Client: This site on ZapA, a gammaproteobacterial cell division protein, is mostly helical, with small hydrophobic patches scattered among charged side chains. How can an antibody Fv cover the patches while accommodating the charges?

The target is: MSIETVEITILDKVYRIQSPANEQETLKKAAVYLDEKMREIRNASRSLESDRVAVLAALNICHELFERNQQADTAQKIGQALQILTTKIDKALAN

The starting binder is: VH: QVQLVQSGAEVKKPGASVKVSCKAFGYTFTYSAIHWVRQAPGQGLEWVGWIYIIFDLINYAQKFQGRVTMTRDTSISTAYMELSRLRSDDTAVYYCARLGYSGSRNRIWGQGTMVTVSS VL: DIQMTQSPSSVSASVGDRVTIACRASESIHHTLNWYQQRPGKAPQLLIYAAIFLQSGVPSRFSGSGSGTDFTLTINSLQPEDFATYYCQQYYDGEYTFGGGTKLEIK

Predicted complex (target, then binder):
């Protein structure tokens, strides 16, 4: 299995990622998904730094992953924890 | 099943306000963005704005700044859009939607709410 | 704000035809474009996301192409259920804007 360099674009920045050739399509779709999530968050708050946008996007993606792969109970517990963290982030961003 | 169910049709006079509700079923409401899109009779789609539920982040289309308010009540999984100082050209079907990204099947639209503004 | 211009505004075609619908952005939006289908009396449904990716459950006769400012939706071998209005929509920055729509009518 050969490892190839794949170029992806997220928030208009190009990243070069090493990937097995047979996983290239999946990686590109994942990059599109992440880019869309980050743009949604950045567009809702123009003052957010890109690292904070990335953290919020990642938390949202983690929630979606667990909701799809787990029973509603597990997703609810993770969601409650994320809500607490989001509240702390909102306080930091407001100040 | 995942679905968005909107409140019923409204008839309003110019200068009034309307508040449309959008209730989410079949998924965790708080981890989504709810978009509002309207369509005047015989016309195209027009984005009104969105609210990102868990982050309480809001973005309104510039055309609606100052007249639209988007809120949510997470205890009943419901988003709201209120449009004030209504004019006849605000007559439209108003949709709430989870405008998703990529190949997810969680991209859904509500059934629409007809708002009619007439003297 | 980014303006989205669709052409043509309407097109008449027959079952089995190939149809191409164009969408142009007023500035580069890279790949951040979706295509929607709206049947009469129904809410829009996503067909293509990120300019080129087919939404799950959408027939392979639909395809999207383009990046930057010029985008195309292609429908190969039209079916009766494809007669609808099609919208492009950008999500690059600021506001999400729709094109004016293209009504596809049976000839």
């Amino acid at each position: 299995m050969s490892i190839e360099t794949v170029e992806i674009t997220i928030l208009d920045k190009v990243y070069r990622i090493q990937s097995p050739a047979n996983e290239q399509e999946t990686l590109k779709k994942a990059a599109v998904y992440l880019d869309e999530k980050m743009r949604e968050i950045r567009n809702a708050s123009r003052s957010l730094e890109s690292d904070r946008v990335a953290v919020l996007a990642a938390l949202n993606i983690c929630h979606e992953l667990f909701e799809r792969n787990q029973q509603a109970d597990t997703a609810q517990k993770i969601g409650q924890a994320l809500q607490i963290l989001t509240t702390k982030i909102d306080k930091a961003l407001a100040n | 099943q995942v679905q968005l169910v909107q409140s019923g049709a409204e008839v309003k006079k110019p200068g009034a306000s309307v508040k449309v509700s959008c209730k989410a079923f079949g998924y965790t409401f708080t981890y989504s963005a709810i978009h509002w899109v309207r369509q005047a009779p015989g016309q195209g789609l027009e984005w009104v704005g969105w609210i990102y539920i868990i982050f309480d982040l809001i973005n309104y289309a510039q055309k609606f700044q100052g007249r639209v308010t988007m809120t949510r009540d997470t205890s009943i999984s419901t988003a709201y859009m209120e449009l004030s100082r209504l004019r006849s050209d605000d007559t439209a079907v108003y949709y709430c939607a989870r405008l998703g990204y990529s190949g997810s099947r969680n991209r859904i639209w509500g059934q629409g709410t007809m708002v009619t503004v007439s003297s | 704000d980014i303006q989205m211009t669709q052409s043509p505004s309407s097109v008449s075609a027959s079952v089995g035809d190939r149809v191409t619908i164009a969408c142009r952005a007023s500035e580069s939006i890279h790949h951040t474009l979706n295509w929607y289908q709206q049947r009469p009396g129904k809410a829009p449904q996503l067909l293509i996301y990120a300019a080129i990716f087919l939404q799950s459950g959408v027939p392979s006769r639909f395809s999207g192409s383009g990046s930057g400012t010029d985008f195309t939706l292609t429908i190969n071998s039209l079916q009766p259920e494809d007669f609808a209005t099609y919208y492009c929509q950008q999500y690059y920055d600021g506001e999400y804007t729709f094109g004016g729509g293209t009504k596809l009518e049976i000839k």

Consultant: Every structure and binding outcome here is computed, not measured. Binder residues carry VH or VL, and unprefixed residues are ZapA's. Numbering is sequential along each chain.

Client: VH G100 grazes E36. Should I prioritize VH G100->L?

Consultant: No particular reason; predicted binding is about unchanged. Leucine reaches E40, but VH Y52 loses its packing against N60. The start remains the reference, our best design so far.

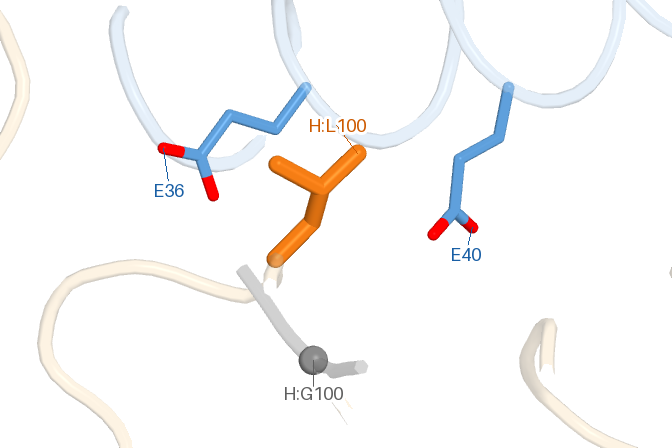
VH G100->L near E36 and E40, with the old side chain gray, the new one orange and target residues blue. Throughout, dashed lines are the polar contacts of just the one model drawn; the text goes by what most predictions agree on, which may be fewer bonds.

Client: VH L57 touches A44, VH Y101 and VH S102 both engage Y33 and E36, and VL G94 skims N43. How would VH L57->I, VH Y101->N, VH S102->W and VL G94->M fare together?

Consultant: Likely far worse than the reference. No reliable pose emerges, so the cause is unclear.

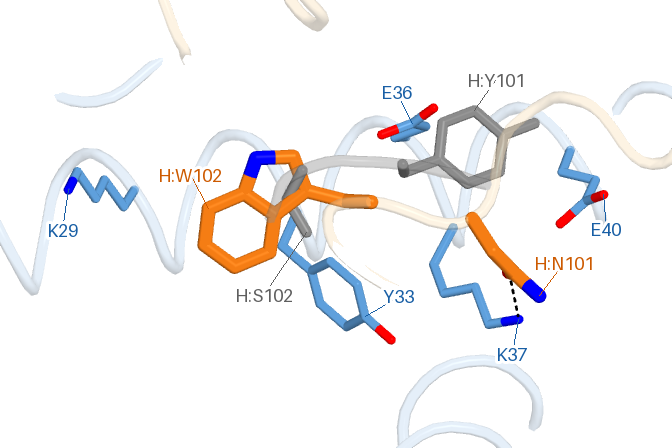
VH Y101->N and VH S102->W near Y33 and E36.

Client: VH R107 forms a salt bridge with E36, and VL Y96 brushes E40. Does combining VH R107->V and VL Y96->W with VH Y101->H and VL G94->Q improve affinity?

Consultant: No, predicted affinity is poorer. Removing the salt bridge may contribute, but the pose is uncertain and no substitution is isolated.

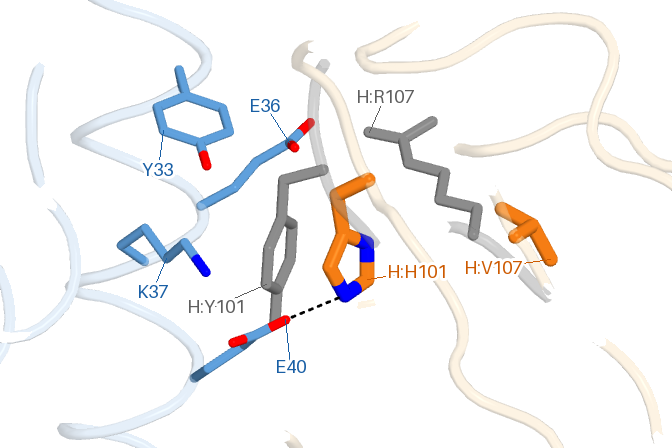
VH Y101->H and VH R107->V near Y33 and E36.

Client: VL T32 rests against R39. Should I prioritize VL T32->Y?

Consultant: No, deprioritize it; predicted binding falls. The ring may be too bulky here, though there is no dependable pose to confirm that.

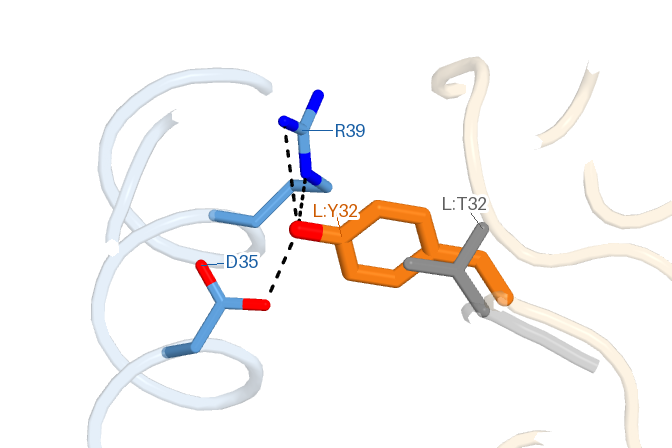
VL T32->Y near D35 and R39.

Client: VH Y31 touches H63, VH Y52 meets I41 and hydrogen-bonds to N60, and VL F53 covers K29 and V32. How would VH Y31->F, VH Y52->E and VL F53->L fare, with VH S102->D beside E36?

Consultant: Likely far worse, with the geometry unresolved. New carboxylates might be repelled by this glutamate-rich surface.

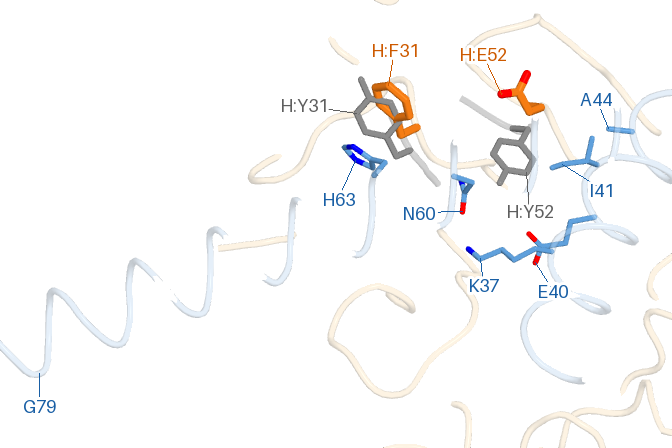
VH Y31->F and VH Y52->E near I41, N60 and H63.

Client: VH Y101 lies against Y33 and E36, VH S104 hydrogen-bonds to R68, VH R105 has no stable partner, and VL A50 touches V32. Do VH Y101->G, VH S104->A, VH R105->Y and VL A50->W improve affinity?

Consultant: Yes, predicted affinity is better, and this candidate becomes the reference. Tryptophan spans V32, D35 and E36, while the new VH residues make little contact. Broader coverage or a less crowded CDR-H3 could be responsible.

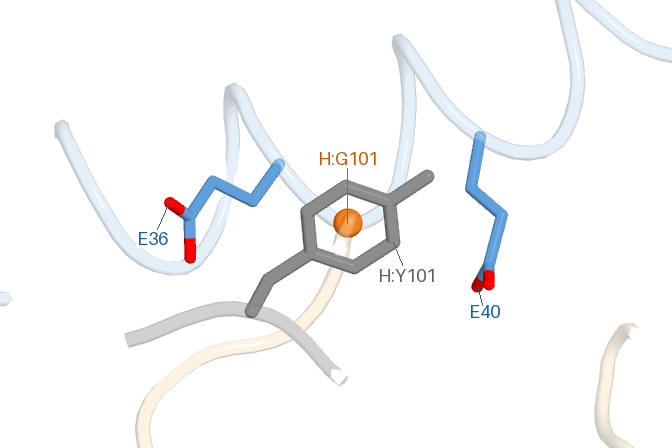
VH Y101->G near E36 and E40, with the old binder laid onto the new pose.

Client: VH S102 now only skims Y33 and E36. Should I prioritize VH S102->G?

Consultant: Yes; predicted binding rises, and we keep it. The glycine backbone hydrogen-bonds to E36, perhaps because the loop bends more freely without a side chain.

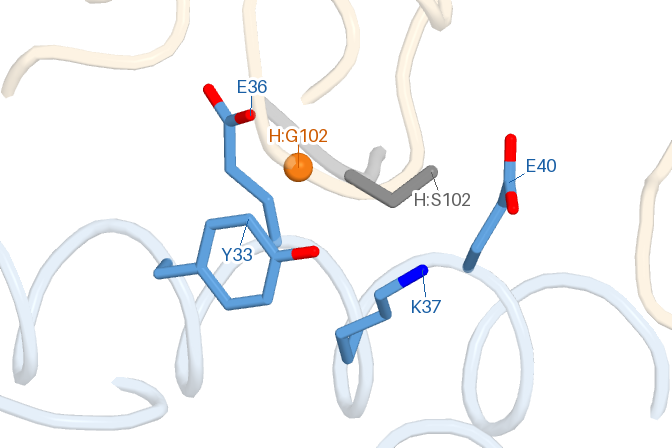
VH S102->G near Y33 and E36.

Client: VH T28 touches H63 and hydrogen-bonds to E67, VH F55 meets L56, VH Y105 now meets R68, and VL Y96 hydrogen-bonds to N43. How would VH T28->N, VH F55->L, VH Y105->W and VL Y96->G fare?

Consultant: Likely worse than the reference. Of those contacts only the one with H63 survives, so several losses may add up.

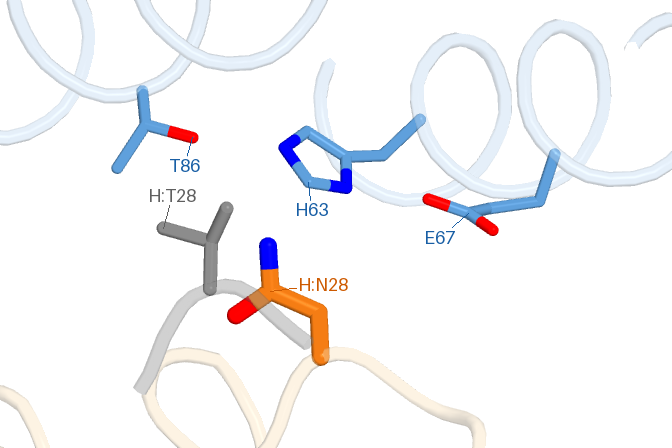
VH T28->N near H63 and E67.

Client: VH G102 bonds to E36, while VL Y92 hydrogen-bonds to D12 and lies against D12 and R39. Do VH G102->I and VL Y92->R improve affinity?

Consultant: No, modelled affinity is far poorer. Isoleucine reaches K29 and Y33 but loses the E36 bond. Arginine keeps backbone bonds to R39 and R42 but loses D12. Either a stiffer loop or the missing ring could matter.

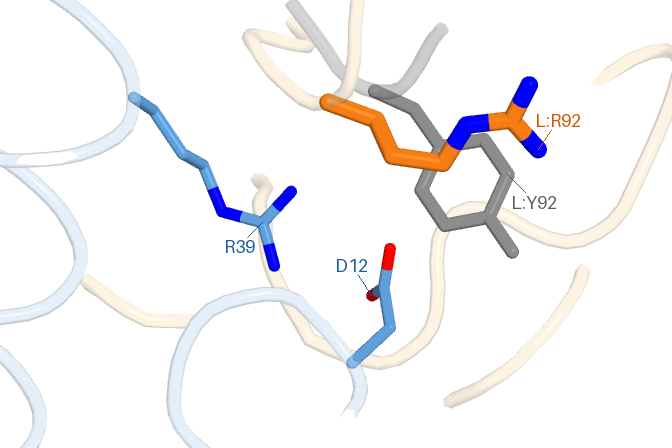
VL Y92->R near D12 and R39.

Client: VH Y31 contacts N60 and H63. Should I prioritize VH Y31->H with VL Y92->P, again replacing that partner of D12?

Consultant: No; predicted binding falls sharply. Histidine gains hydrogen bonds, including one to E67, but proline gives up D12, R39 and R42. Those losses plausibly outweigh the gains.

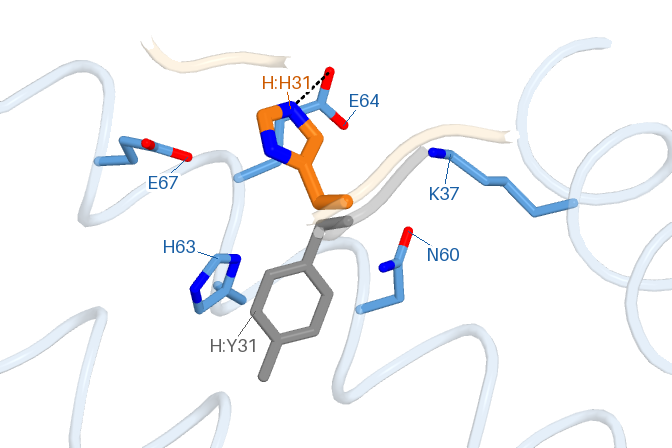
VH Y31->H near N60, H63 and E67, with the old binder laid onto the new pose.

Client: VH G100 now grazes E40. How would VH G100->Y fare?

Consultant: Likely worse. Tyrosine finds no lasting partner, and VL Y96 loses N43. Since leucine is tolerated in the starting design, the trouble may be the ring's size and shape.

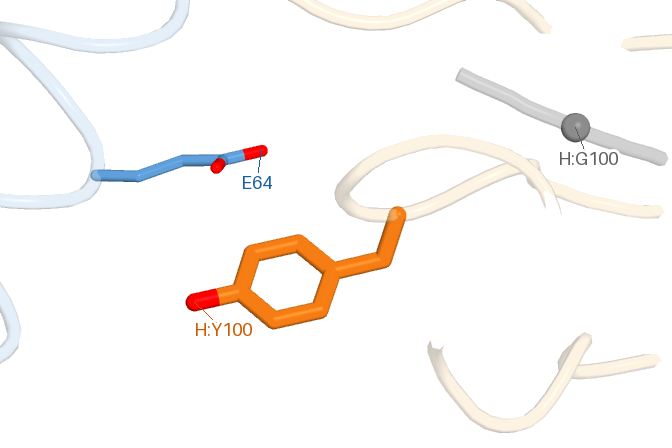
VH G100->Y near E64, with the old binder laid onto the new pose.

Client: VH L57 touches A44, S45 and L48, and VL H30 touches D12. Do VH L57->S and VL H30->S improve affinity?

Consultant: Yes, computed affinity is better, making this the reference. VH S57 hydrogen-bonds to the backbone of A44, VH Y52 and VH F55 settle against A44, and VL S30 only brushes D12. A small hydroxyl may suit this helix end, though neither substitution is tested alone.

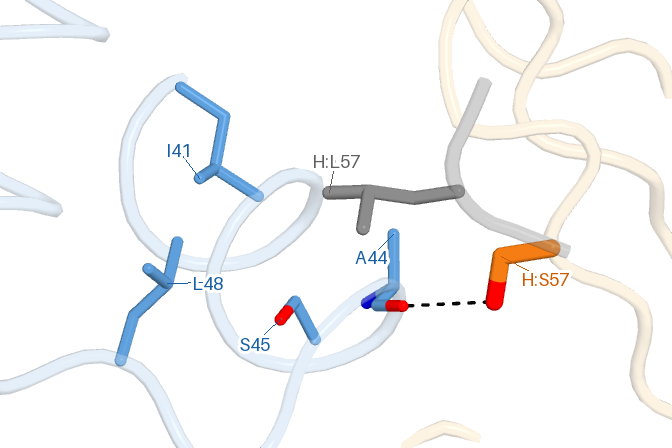
VH L57->S near A44, S45 and L48.

Client: VL W50 covers V32 and D35. Should I prioritize VL W50->M?

Consultant: No; expected binding falls. Methionine touches the same residues, so the contacts don't explain it. A broad, rigid ring may cover them better.

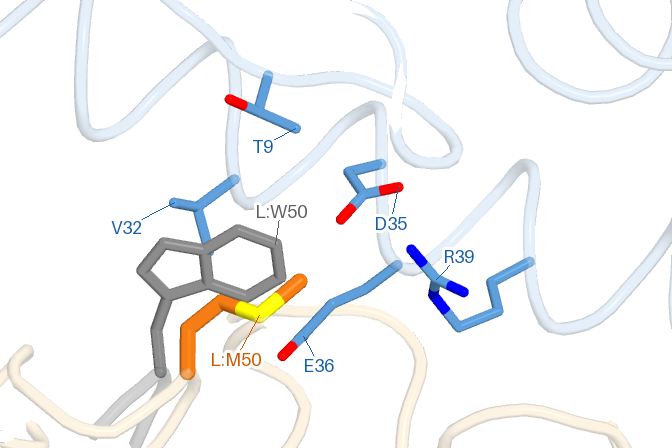
VL W50->M near V32 and D35.

Client: VH Y52 meets E40 and A44, and VL G94 skims N43 and R46. How would VH Y52->F with VL G94->I fare?

Consultant: Likely worse. Phenylalanine adds I41 and isoleucine leans on R46, but VL D93 loses its salt bridge with R42. The added packing may not repay that loss.

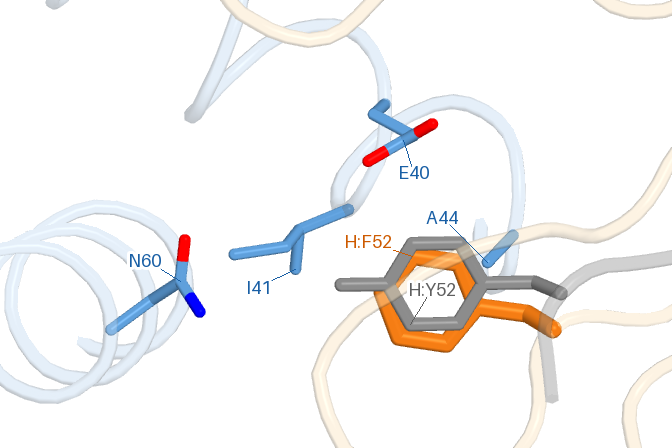
VH Y52->F near E40, I41 and A44.

Client: Framework residue VL Y49 touches V32. Does VL Y49->I, with VL G94->A beside N43, improve affinity?

Consultant: No, predicted affinity is poorer. Isoleucine keeps V32 and alanine meets N43, but VL Y92 loses D12 and VL D93 loses R42. CDR-L3 may need its glycine to position those neighbours, though that change is never isolated.

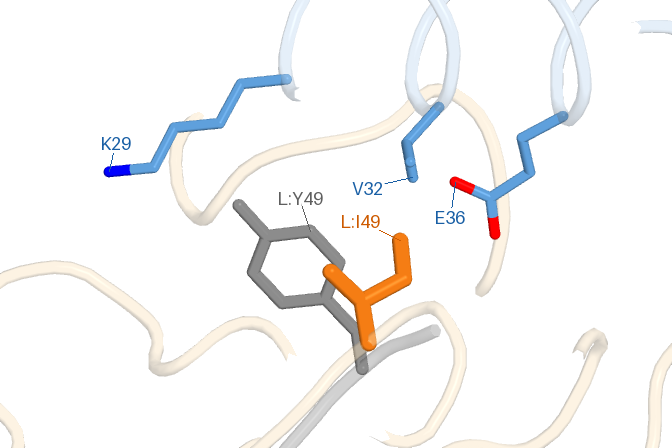
VL Y49->I near K29 and V32.

Client: VH S57 bonds to the backbone of A44. Should I prioritize VH S57->Y?

Consultant: No; predicted binding falls. Tyrosine touches A44, S45 and L48, as leucine does, and the hydrogen bond disappears. This suggests the small polar group is worth more here than bulk.

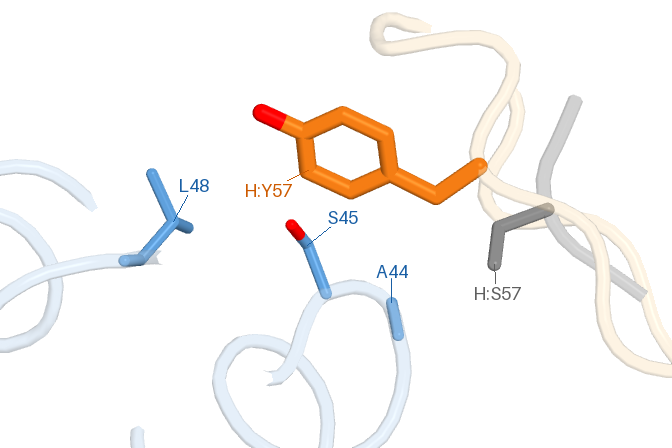
VH S57->Y near A44, S45 and L48.

Client: VH Y31 rests against N60 and H63. How would VH Y31->L fare?

Consultant: Likely on par with the reference, which stays. Leucine keeps H63, reaches L82 and bonds to N60 through its backbone, so a ring seems dispensable.

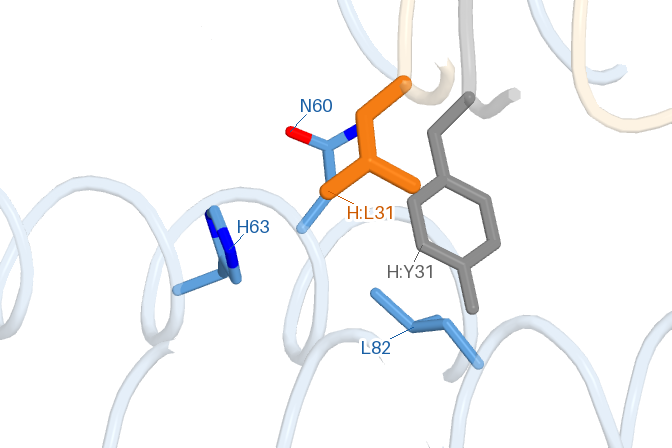
VH Y31->L near N60, H63 and L82.

Client: Which candidate is best overall?

Consultant: The one carrying VH L57->S, VH Y101->G, VH S102->G, VH S104->A, VH R105->Y, VL H30->S and VL A50->W. It is predicted to bind far better than the start, with moderate confidence in its interface.

Its sequence is: VH: QVQLVQSGAEVKKPGASVKVSCKAFGYTFTYSAIHWVRQAPGQGLEWVGWIYIIFDSINYAQKFQGRVTMTRDTSISTAYMELSRLRSDDTAVYYCARLGGGGAYNRIWGQGTMVTVSS VL: DIQMTQSPSSVSASVGDRVTIACRASESISHTLNWYQQRPGKAPQLLIYWAIFLQSGVPSRFSGSGSGTDFTLTINSLQPEDFATYYCQQYYDGEYTFGGGTKLEIK

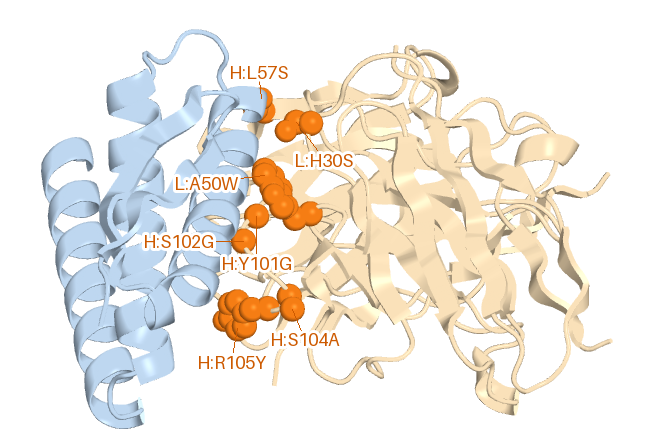
The final complex, with ZapA pale blue, the binder pale orange and side chains that differ from the start as orange spheres.

Client: What does this target want from a binder?

Consultant: The predictions favor aromatic cover over V32, from VL W50 alongside VL Y49 and VL F53. Around E36 and K37, they favor backbone hydrogen bonds from VH G101 and VH G102, with VH R107 pairing with E36. At A44, they favor small, polar VH S57 beside the CDR-H2 rings. The best candidate also keeps VL Y92 on D12, acidic VL D93 against R42 and R46, and VH T28 bonded to E67.

They disfavor tyrosine in place of VL T32, VH G100 or VH S57. Every candidate replacing VL Y92 or VL G94 also fares worse, though always with other substitutions. Above all, they argue against trading a hydrogen bond or salt bridge for extra bulk.